# A nanobody against a Pseudorhodoferax glutamine amidotransferase domain

A tryptophan in a loop was the landmark of this site, lying beside short strands rich in leucine, valine and methionine, with several arginines in the surrounding loops. The target was a glutamine amidotransferase type-2 domain-containing protein from Pseudorhodoferax, possibly just one domain of it, and the binder was a nanobody. Every structure and binding outcome here was predicted by computer, and none was measured.

Target sequence: MDIAPGIMAVIARSSHEANVGVLVHVLRRYQAQVPLPPGQASGWWVITSRTPLIAFTADLPEFALWSPDGKDVLARSDDLLALRGHDGEPMRWRRARPSDSDPSKLRKPALRGGSRLGR

Starting nanobody: QVQLQESGGGLVQAGGSLRLSCAASGSISRFNVMGWYRQAPGKQREFVAISVQGQEIYAGSVKGRFTISRDNAKNTVYLQMNSLEPEDTAVYYCNVANEDDSYWGQGTQVTVSA

Numbering runs sequentially along each chain, with no antibody scheme. In the starting model, the nanobody's CDR3 reached that tryptophan, W93, while CDR1 lay on the target's L23 and L83. CDR2 stretched from the target's A12 to R84, and the framework covered H16, E17 and V20. Every change below was made in the nanobody.

## The CDRs along the strands and the tryptophan loop

The first round made one change, V33Y in CDR1, and the predicted outcome was a steep decline in binding. The valine had rested against the target's L23, and with tyrosine the nanobody could not be placed reliably. A large ring probably did not fit where a small branched side chain had. The starting design remained the running best.

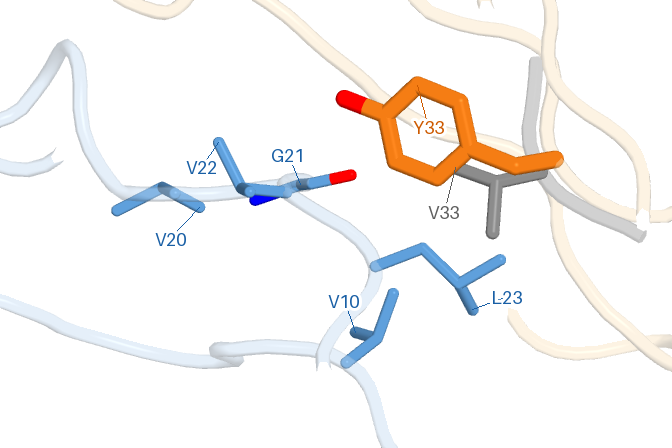
V33Y overlaid on the earlier pose near target V20 to L23, with the old side chain gray, the new one orange and target residues blue. Throughout, dashed lines are the polar contacts of just the one model drawn; the text follows the consensus of the predictions, so the two can differ.

The binder with Q53K/Y58D/E99S was expected to bind far less avidly than the running best. In CDR2, Q53 had lain against the target's L83 and hydrogen-bonded to the R84 backbone, while Y58 had no lasting contact. In CDR3, E99 had touched the target's M8, W93 and R94 and bonded to the R94 backbone. The variant had no dependable pose, and no single change could be blamed.

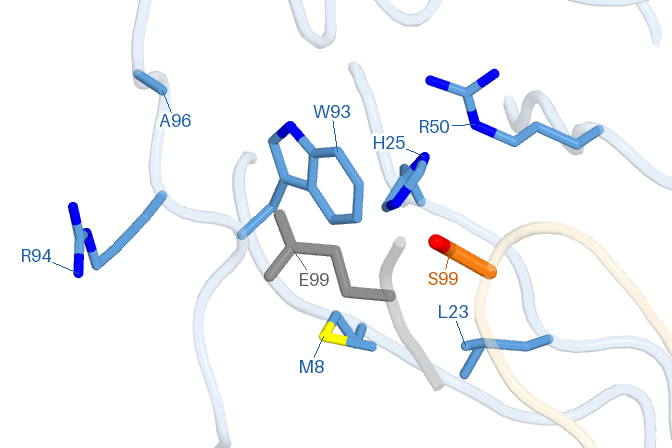
E99S among target M8, R50, W93 and R94.

Within the binder, N32S/Q53L/E99Q sharply decreased predicted affinity, again leaving the placement uncertain. Binder N32 and Q53 had both leaned on the target's L83. Serine shortened the first, leucine removed the polar end of the second, and glutamine neutralized E99 beside the target's R94. Any of these could have mattered.

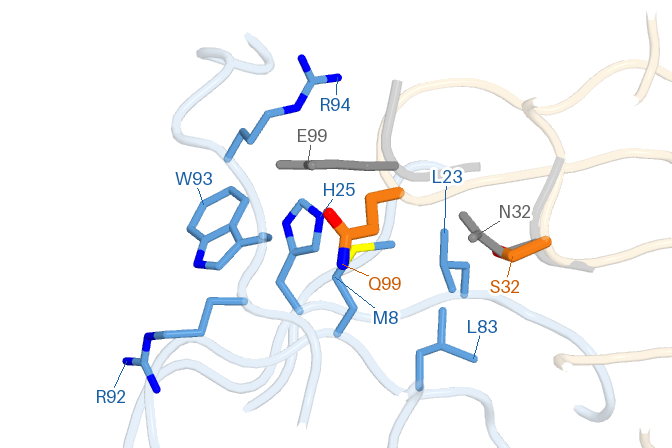
E99Q and N32S overlaid on the earlier pose, near target M8, L83, W93 and R94.

V52F/E99Y/D100W made modelled binding much weaker. Binder V52 had sat against the target's V10 and L81, E99 against the tryptophan loop, and D100 had only grazed R50 and A96. No convincing complex emerged. Crowding by the new rings was plausible, as was the cost of losing acidic side chains near an arginine-rich surface.

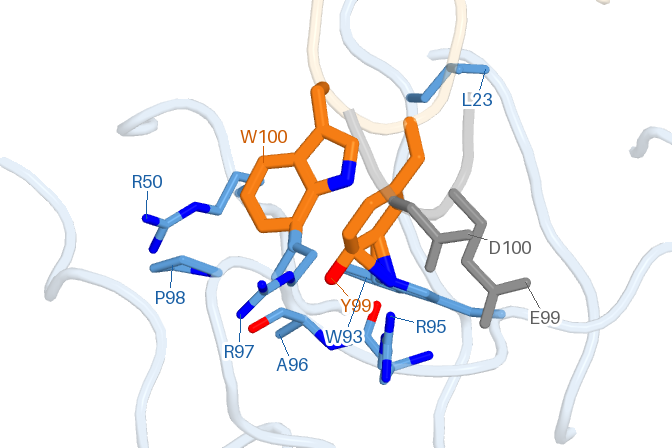
E99Y and D100W near target R50, W93 and A96.

## CDR1 at L83, and CDR2 across the strands

Round five evaluated N32Y, which was predicted to bind more strongly than the running best. The asparagine had reached only the target's L83, whereas tyrosine spread across M8, L83 and M91. Leucine and methionine offer a greasy surface, and the ring probably buried more of it than a small amide could. N32Y was carried forward.

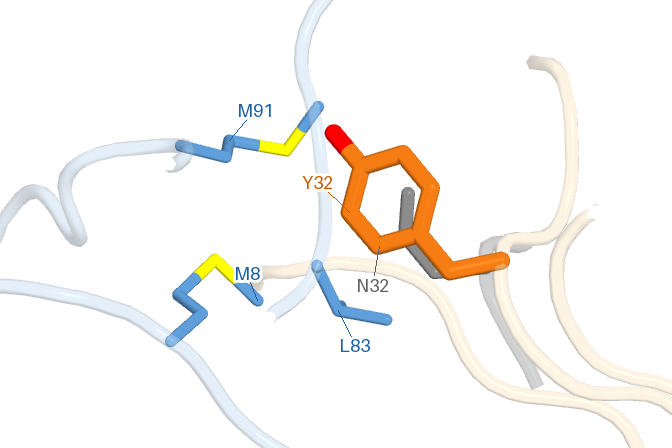
N32Y with target M8, L83 and M91.

Benchmarked against the new running best, Y32A ranked lower for predicted binding. Alanine held none of the tyrosine's contacts with the target's M8, L83 and M91. The binder's F31 picked up G85 and H86, but its F47 left E17 and its V52 left L81. Position 32 appeared to need enough nonpolar bulk to reach the patch, so tyrosine stayed.

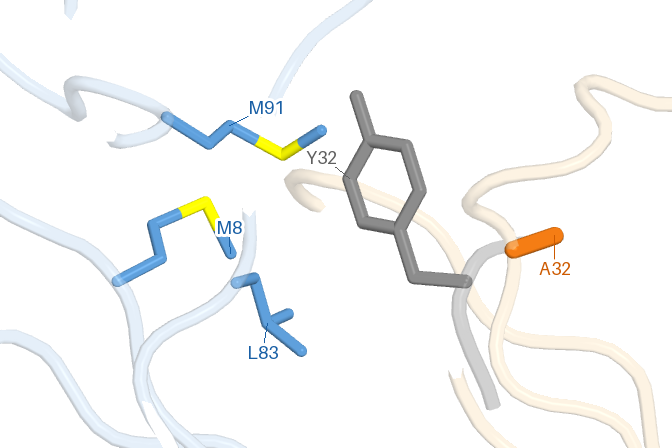
Y32A with target M8, L83 and M91.

Next came I50F/D100E/D101S, and the computed outcome was a decline. In CDR2, phenylalanine extended the isoleucine's contact with the target's G21 to V10, A12 and V20, but the binder's I57 lost A12. In CDR3, E100 formed a salt bridge with the target's R97, and position 101 stayed out of contact. The ring may have displaced I57, though it was not tested alone. Added contacts did not guarantee a better prediction.

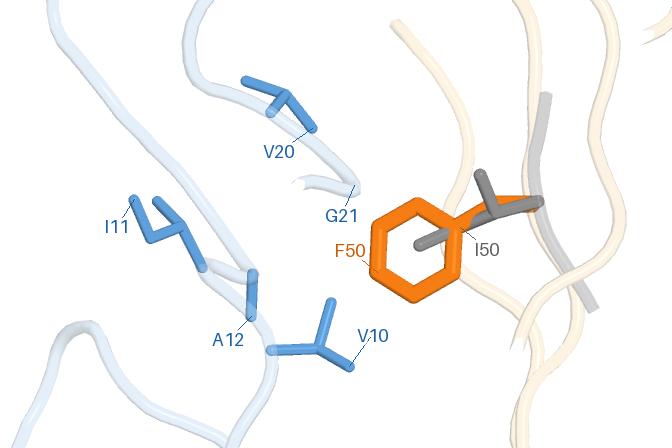
I50F with target V10, A12, V20 and G21.

The binder with Q55L was expected to bind about as avidly as the running best. Glutamine and leucine both rested on the target's L81, suggesting that the carbon portion of either side chain sufficed at this CDR2 position. The glutamine was kept.

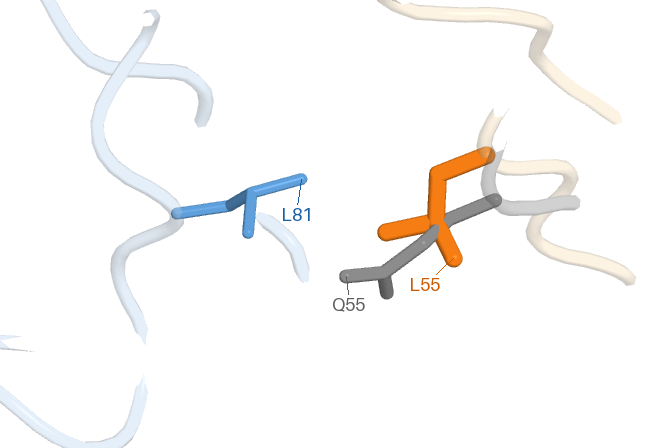
Q55L beside target L81.

Within the binder, R30N/Y32I/S102Q increased predicted affinity. Position 30 made no stable contact before or after. Isoleucine at 32 kept the target's L83 and M91 and traded M8 for L23, while Q102 in CDR3 made a hydrogen bond to T51 that serine had not. The binder's V52 lost L81. Either the aliphatic fit or the glutamine's longer reach could have helped, and all three changes entered the running best together.

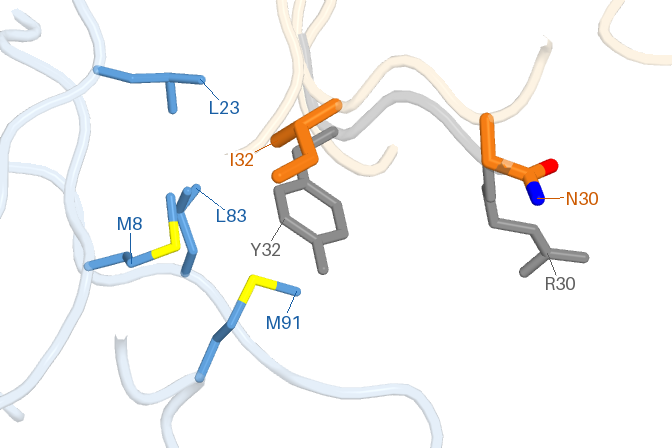
Y32I and R30N, with target M8, L23, L83 and M91.

## CDR3 near G21 and R50

A97K made modelled binding essentially no different. The CDR3 alanine had just brushed the target's L23, while lysine lay against it and hydrogen-bonded to the G21 backbone. Meanwhile the binder's V52 lost V10. The cost of ordering a flexible, charged side chain may have offset the new bond, and the change was not kept.

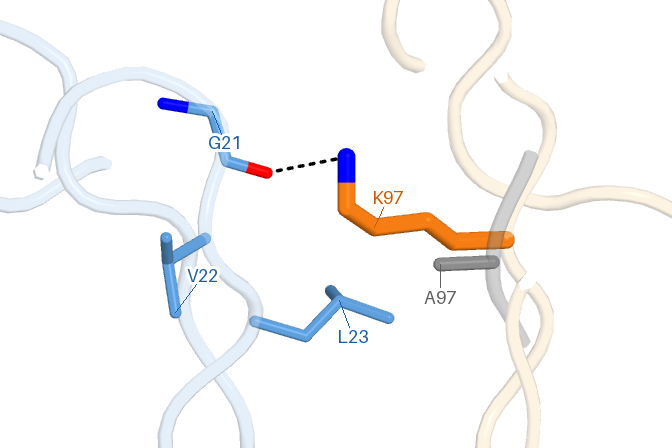
A97K beside target G21, V22 and L23.

Round eleven evaluated I32V/A59F/A97S, which was predicted to bind far more weakly than the running best and gave no trustworthy pose. Valine trimmed the side chain that had covered the target's L23, L83 and M91. The alanines had only skimmed the target, A59 in CDR2 at E17 and A97 at L23, so bulk at one or polarity at the other might also have interfered.

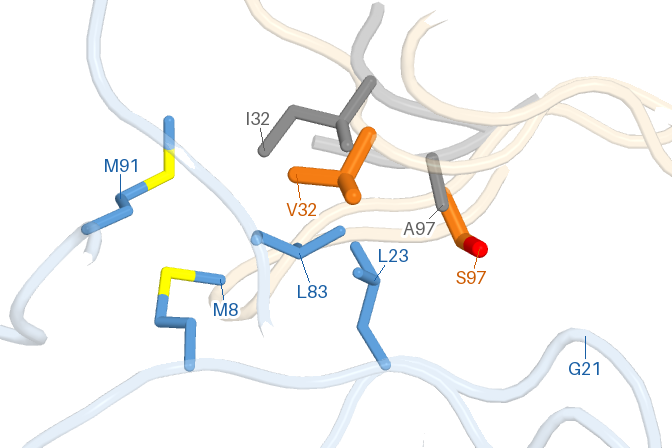
I32V and A97S overlaid on the earlier pose, near target G21, L23, L83 and M91.

Benchmarked against the running best, D100E ranked about equally for predicted binding. Both acids hydrogen-bonded to the target's R50 through the binder's backbone, an interaction that needs no particular side chain length. The salt bridge seen with E100 in round seven did not reappear, and aspartate stayed.

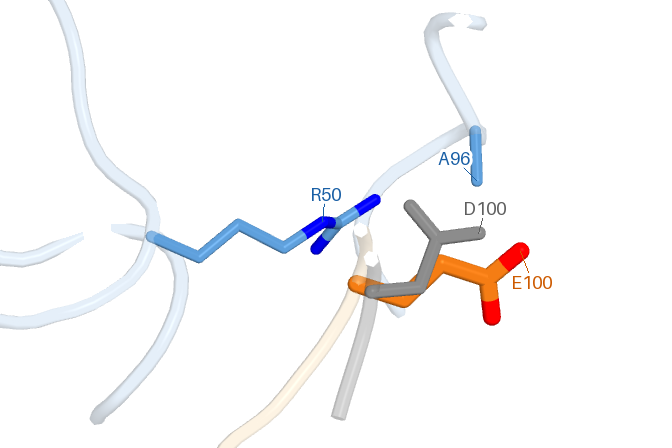
D100E near target R50 and A96.

The following change was D100Y, and the computed outcome was again little or no difference. Tyrosine preserved the backbone bond to the target's R50, hydrogen-bonded to R94 and leaned on A96, but the binder's E99 lost its bond to the R94 backbone. Gains and losses may have cancelled. Position 100 looked tolerant, and the running best stood.

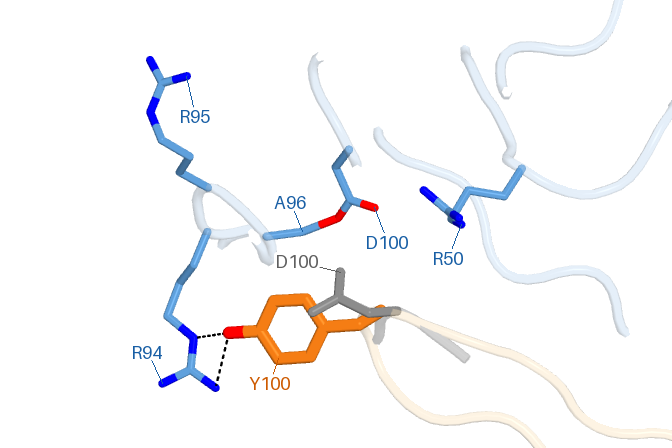
D100Y near target R50, R94 and A96.

## The contacts at A12 and around L83

The binder with I57V was expected to bind less avidly than the running best. This CDR2 isoleucine had sat against the target's A12, which valine, one carbon shorter, hardly reached. Farther off, the binder's E99 lost its bond to the R94 backbone, and its E46 moved away from the like-charged E17. An alanine projects so little that the binder presumably had to supply the reach.

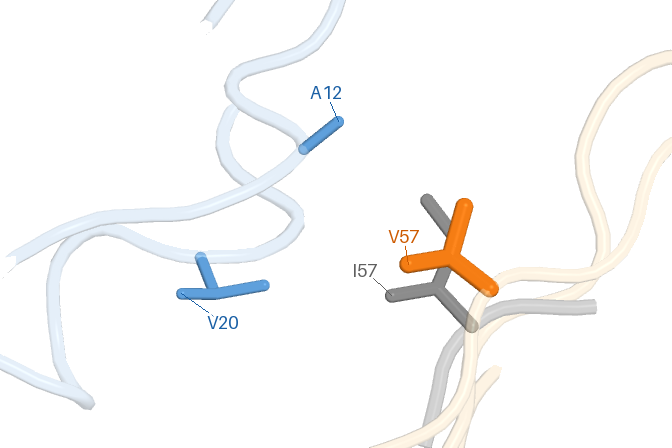
I57V near target A12 and V20.

Within the binder, Q53R greatly decreased predicted affinity. Glutamine had fitted against the target's L83 and R84 and bonded to the R84 backbone. Arginine bonded to H86 instead, and the whole nanobody shifted: its I57 gained L81, but I32 lost L83, and F47 and E46 drew away from E17. A longer, positive side chain probably suited this spot beside a target arginine poorly. Q53 appeared to help set the pose.

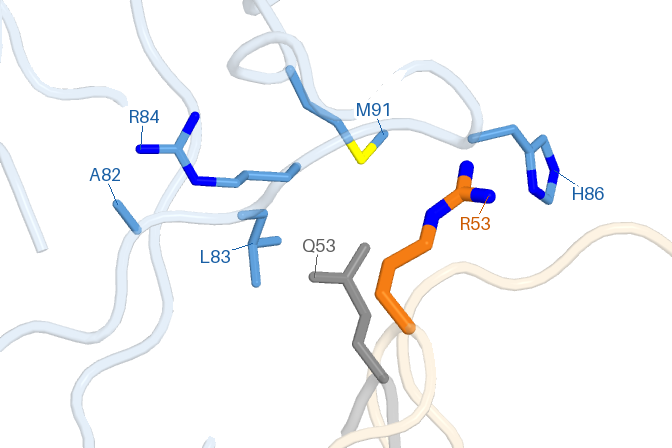
Q53R near target L83, R84 and H86.

I32V, this time alone, made modelled binding weaker. Valine retained the target's L83 and M91 but no longer reached L23, and the binder's V52 lost V10. Isoleucine's extra carbon seemed to span the patch. This decline was milder than that of round eleven, suggesting that A59F, A97S or both had added to the earlier loss.

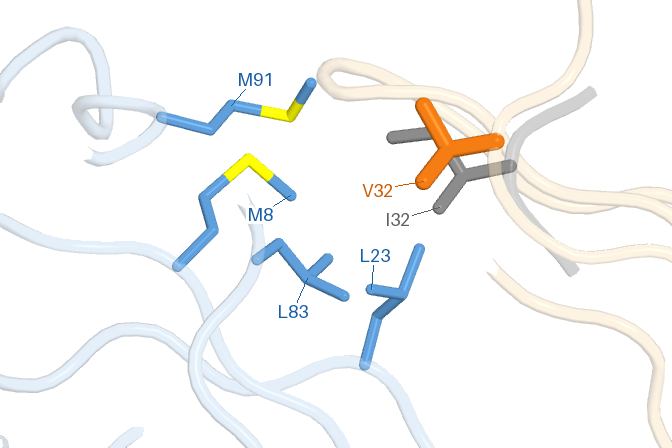
I32V with target M8, L23, L83 and M91.

## Between the R84 loop and the G21 strand

Round seventeen evaluated Q53V/N98T/E99L, which was predicted to bind far more weakly than the running best. V53 only grazed the target's R84 to H86 and M91, and position 98 still just skimmed L23. L99 lay on R50 and W93, giving up the glutamate's contact with M8 and its bond to the R94 backbone.

The pose moved as well. The binder's Y37 exchanged its hydrogen bond to the V20 backbone for simple packing, and although F47 gained L81 and V52 gained L83, I32 lost L83. Nonpolar contacts apparently could not replace the hydrogen bonds, though the changes could not be judged separately.

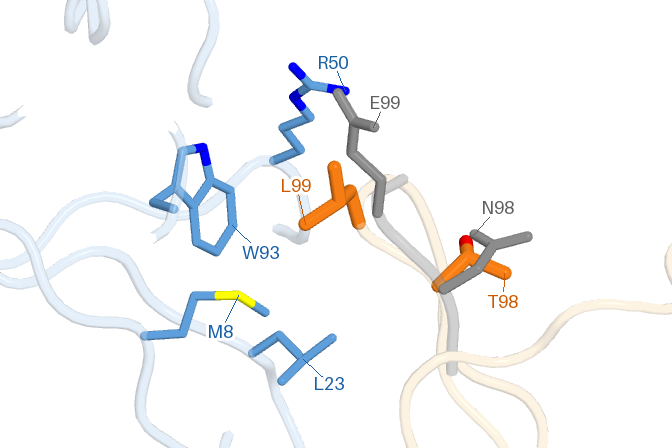
E99L and N98T near target M8, L23, R50 and W93, with the earlier binder overlaid on the new pose.

Benchmarked against the running best, A97R ranked higher for predicted binding and was carried forward. Where alanine had scarcely met the target's L23, arginine hydrogen-bonded to the G21 backbone and lay along G21 and V22. Lysine had bonded to the same backbone without benefit, so neither that bond nor positive charge was a sufficient explanation. The flat guanidinium group may have fitted better against a strand left open by glycine.

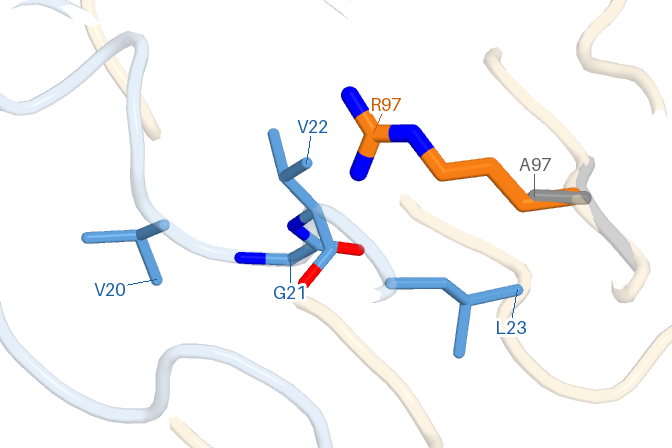
A97R along target V20, G21, V22 and L23.

The changes I32N/R97A/Q102S followed, and the predicted outcome was a steep decline, with no reliable pose. They removed the isoleucine on the target's L23 and L83, the arginine on G21 and V22, and the glutamine bonded to T51. What remained was the starting sequence plus R30N, which suggested that R30N by itself offered little.

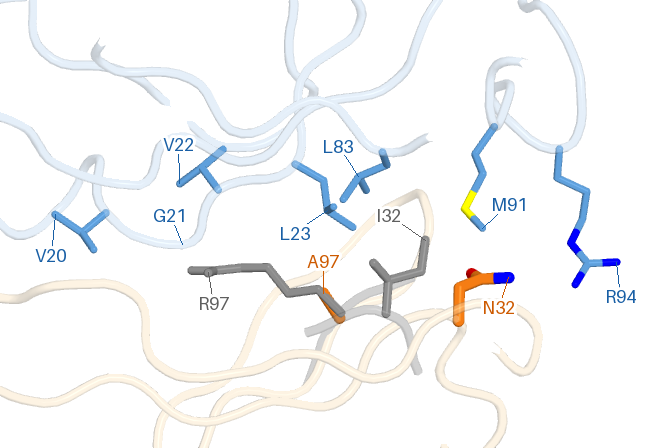
R97A and I32N near target G21, V22, L23 and L83.

## The whole interface

The best design overall came from round eighteen and carried R30N/N32I/A97R/S102Q relative to the start. It was predicted to bind far better than the starting nanobody, with a confidently modelled interface.

Final nanobody: QVQLQESGGGLVQAGGSLRLSCAASGSISNFIVMGWYRQAPGKQREFVAISVQGQEIYAGSVKGRFTISRDNAKNTVYLQMNSLEPEDTAVYYCNVRNEDDQYWGQGTQVTVSA

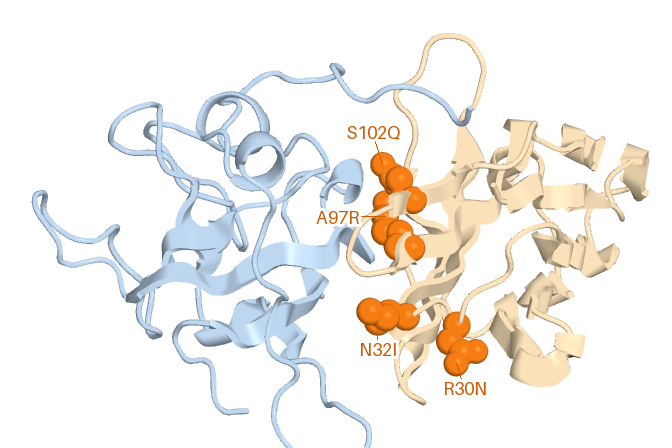
The whole final complex, with the target pale blue, the binder pale orange and side chains that differ from the start as orange spheres.

The predictions favored close-fitting nonpolar side chains on the target's strands. Binder position 32 needed enough reach for the patch around L83: isoleucine served in the best design, tyrosine also worked, and valine and alanine fell short. Position 33 preferred valine to tyrosine against L23, and position 57 preferred isoleucine to valine against A12. The binder's I50 on G21, V52 on L81 and F47 on E17 and V20 completed this surface.

They also favored polar groups that met the target's backbone, namely binder Q53 at R84, R97 at G21, E99 at R94 and Y37 at V20. Of these, Q53 and R97 had support from single changes. Every variant replacing E99 fared badly, but always alongside other changes, and Y37 was never varied. The binder's Q102 bonded to T51 and its D100 ended in a salt bridge with R94, although positions 100 and 55 tolerated the single changes tried.

The models argued against a large ring at position 33, arginine at 53, shorter side chains at 32 or 57, and, less certainly, new aromatics at 50, 52 or 59. Above all, they favored extending contact with the target while leaving its existing backbone hydrogen bonds in place.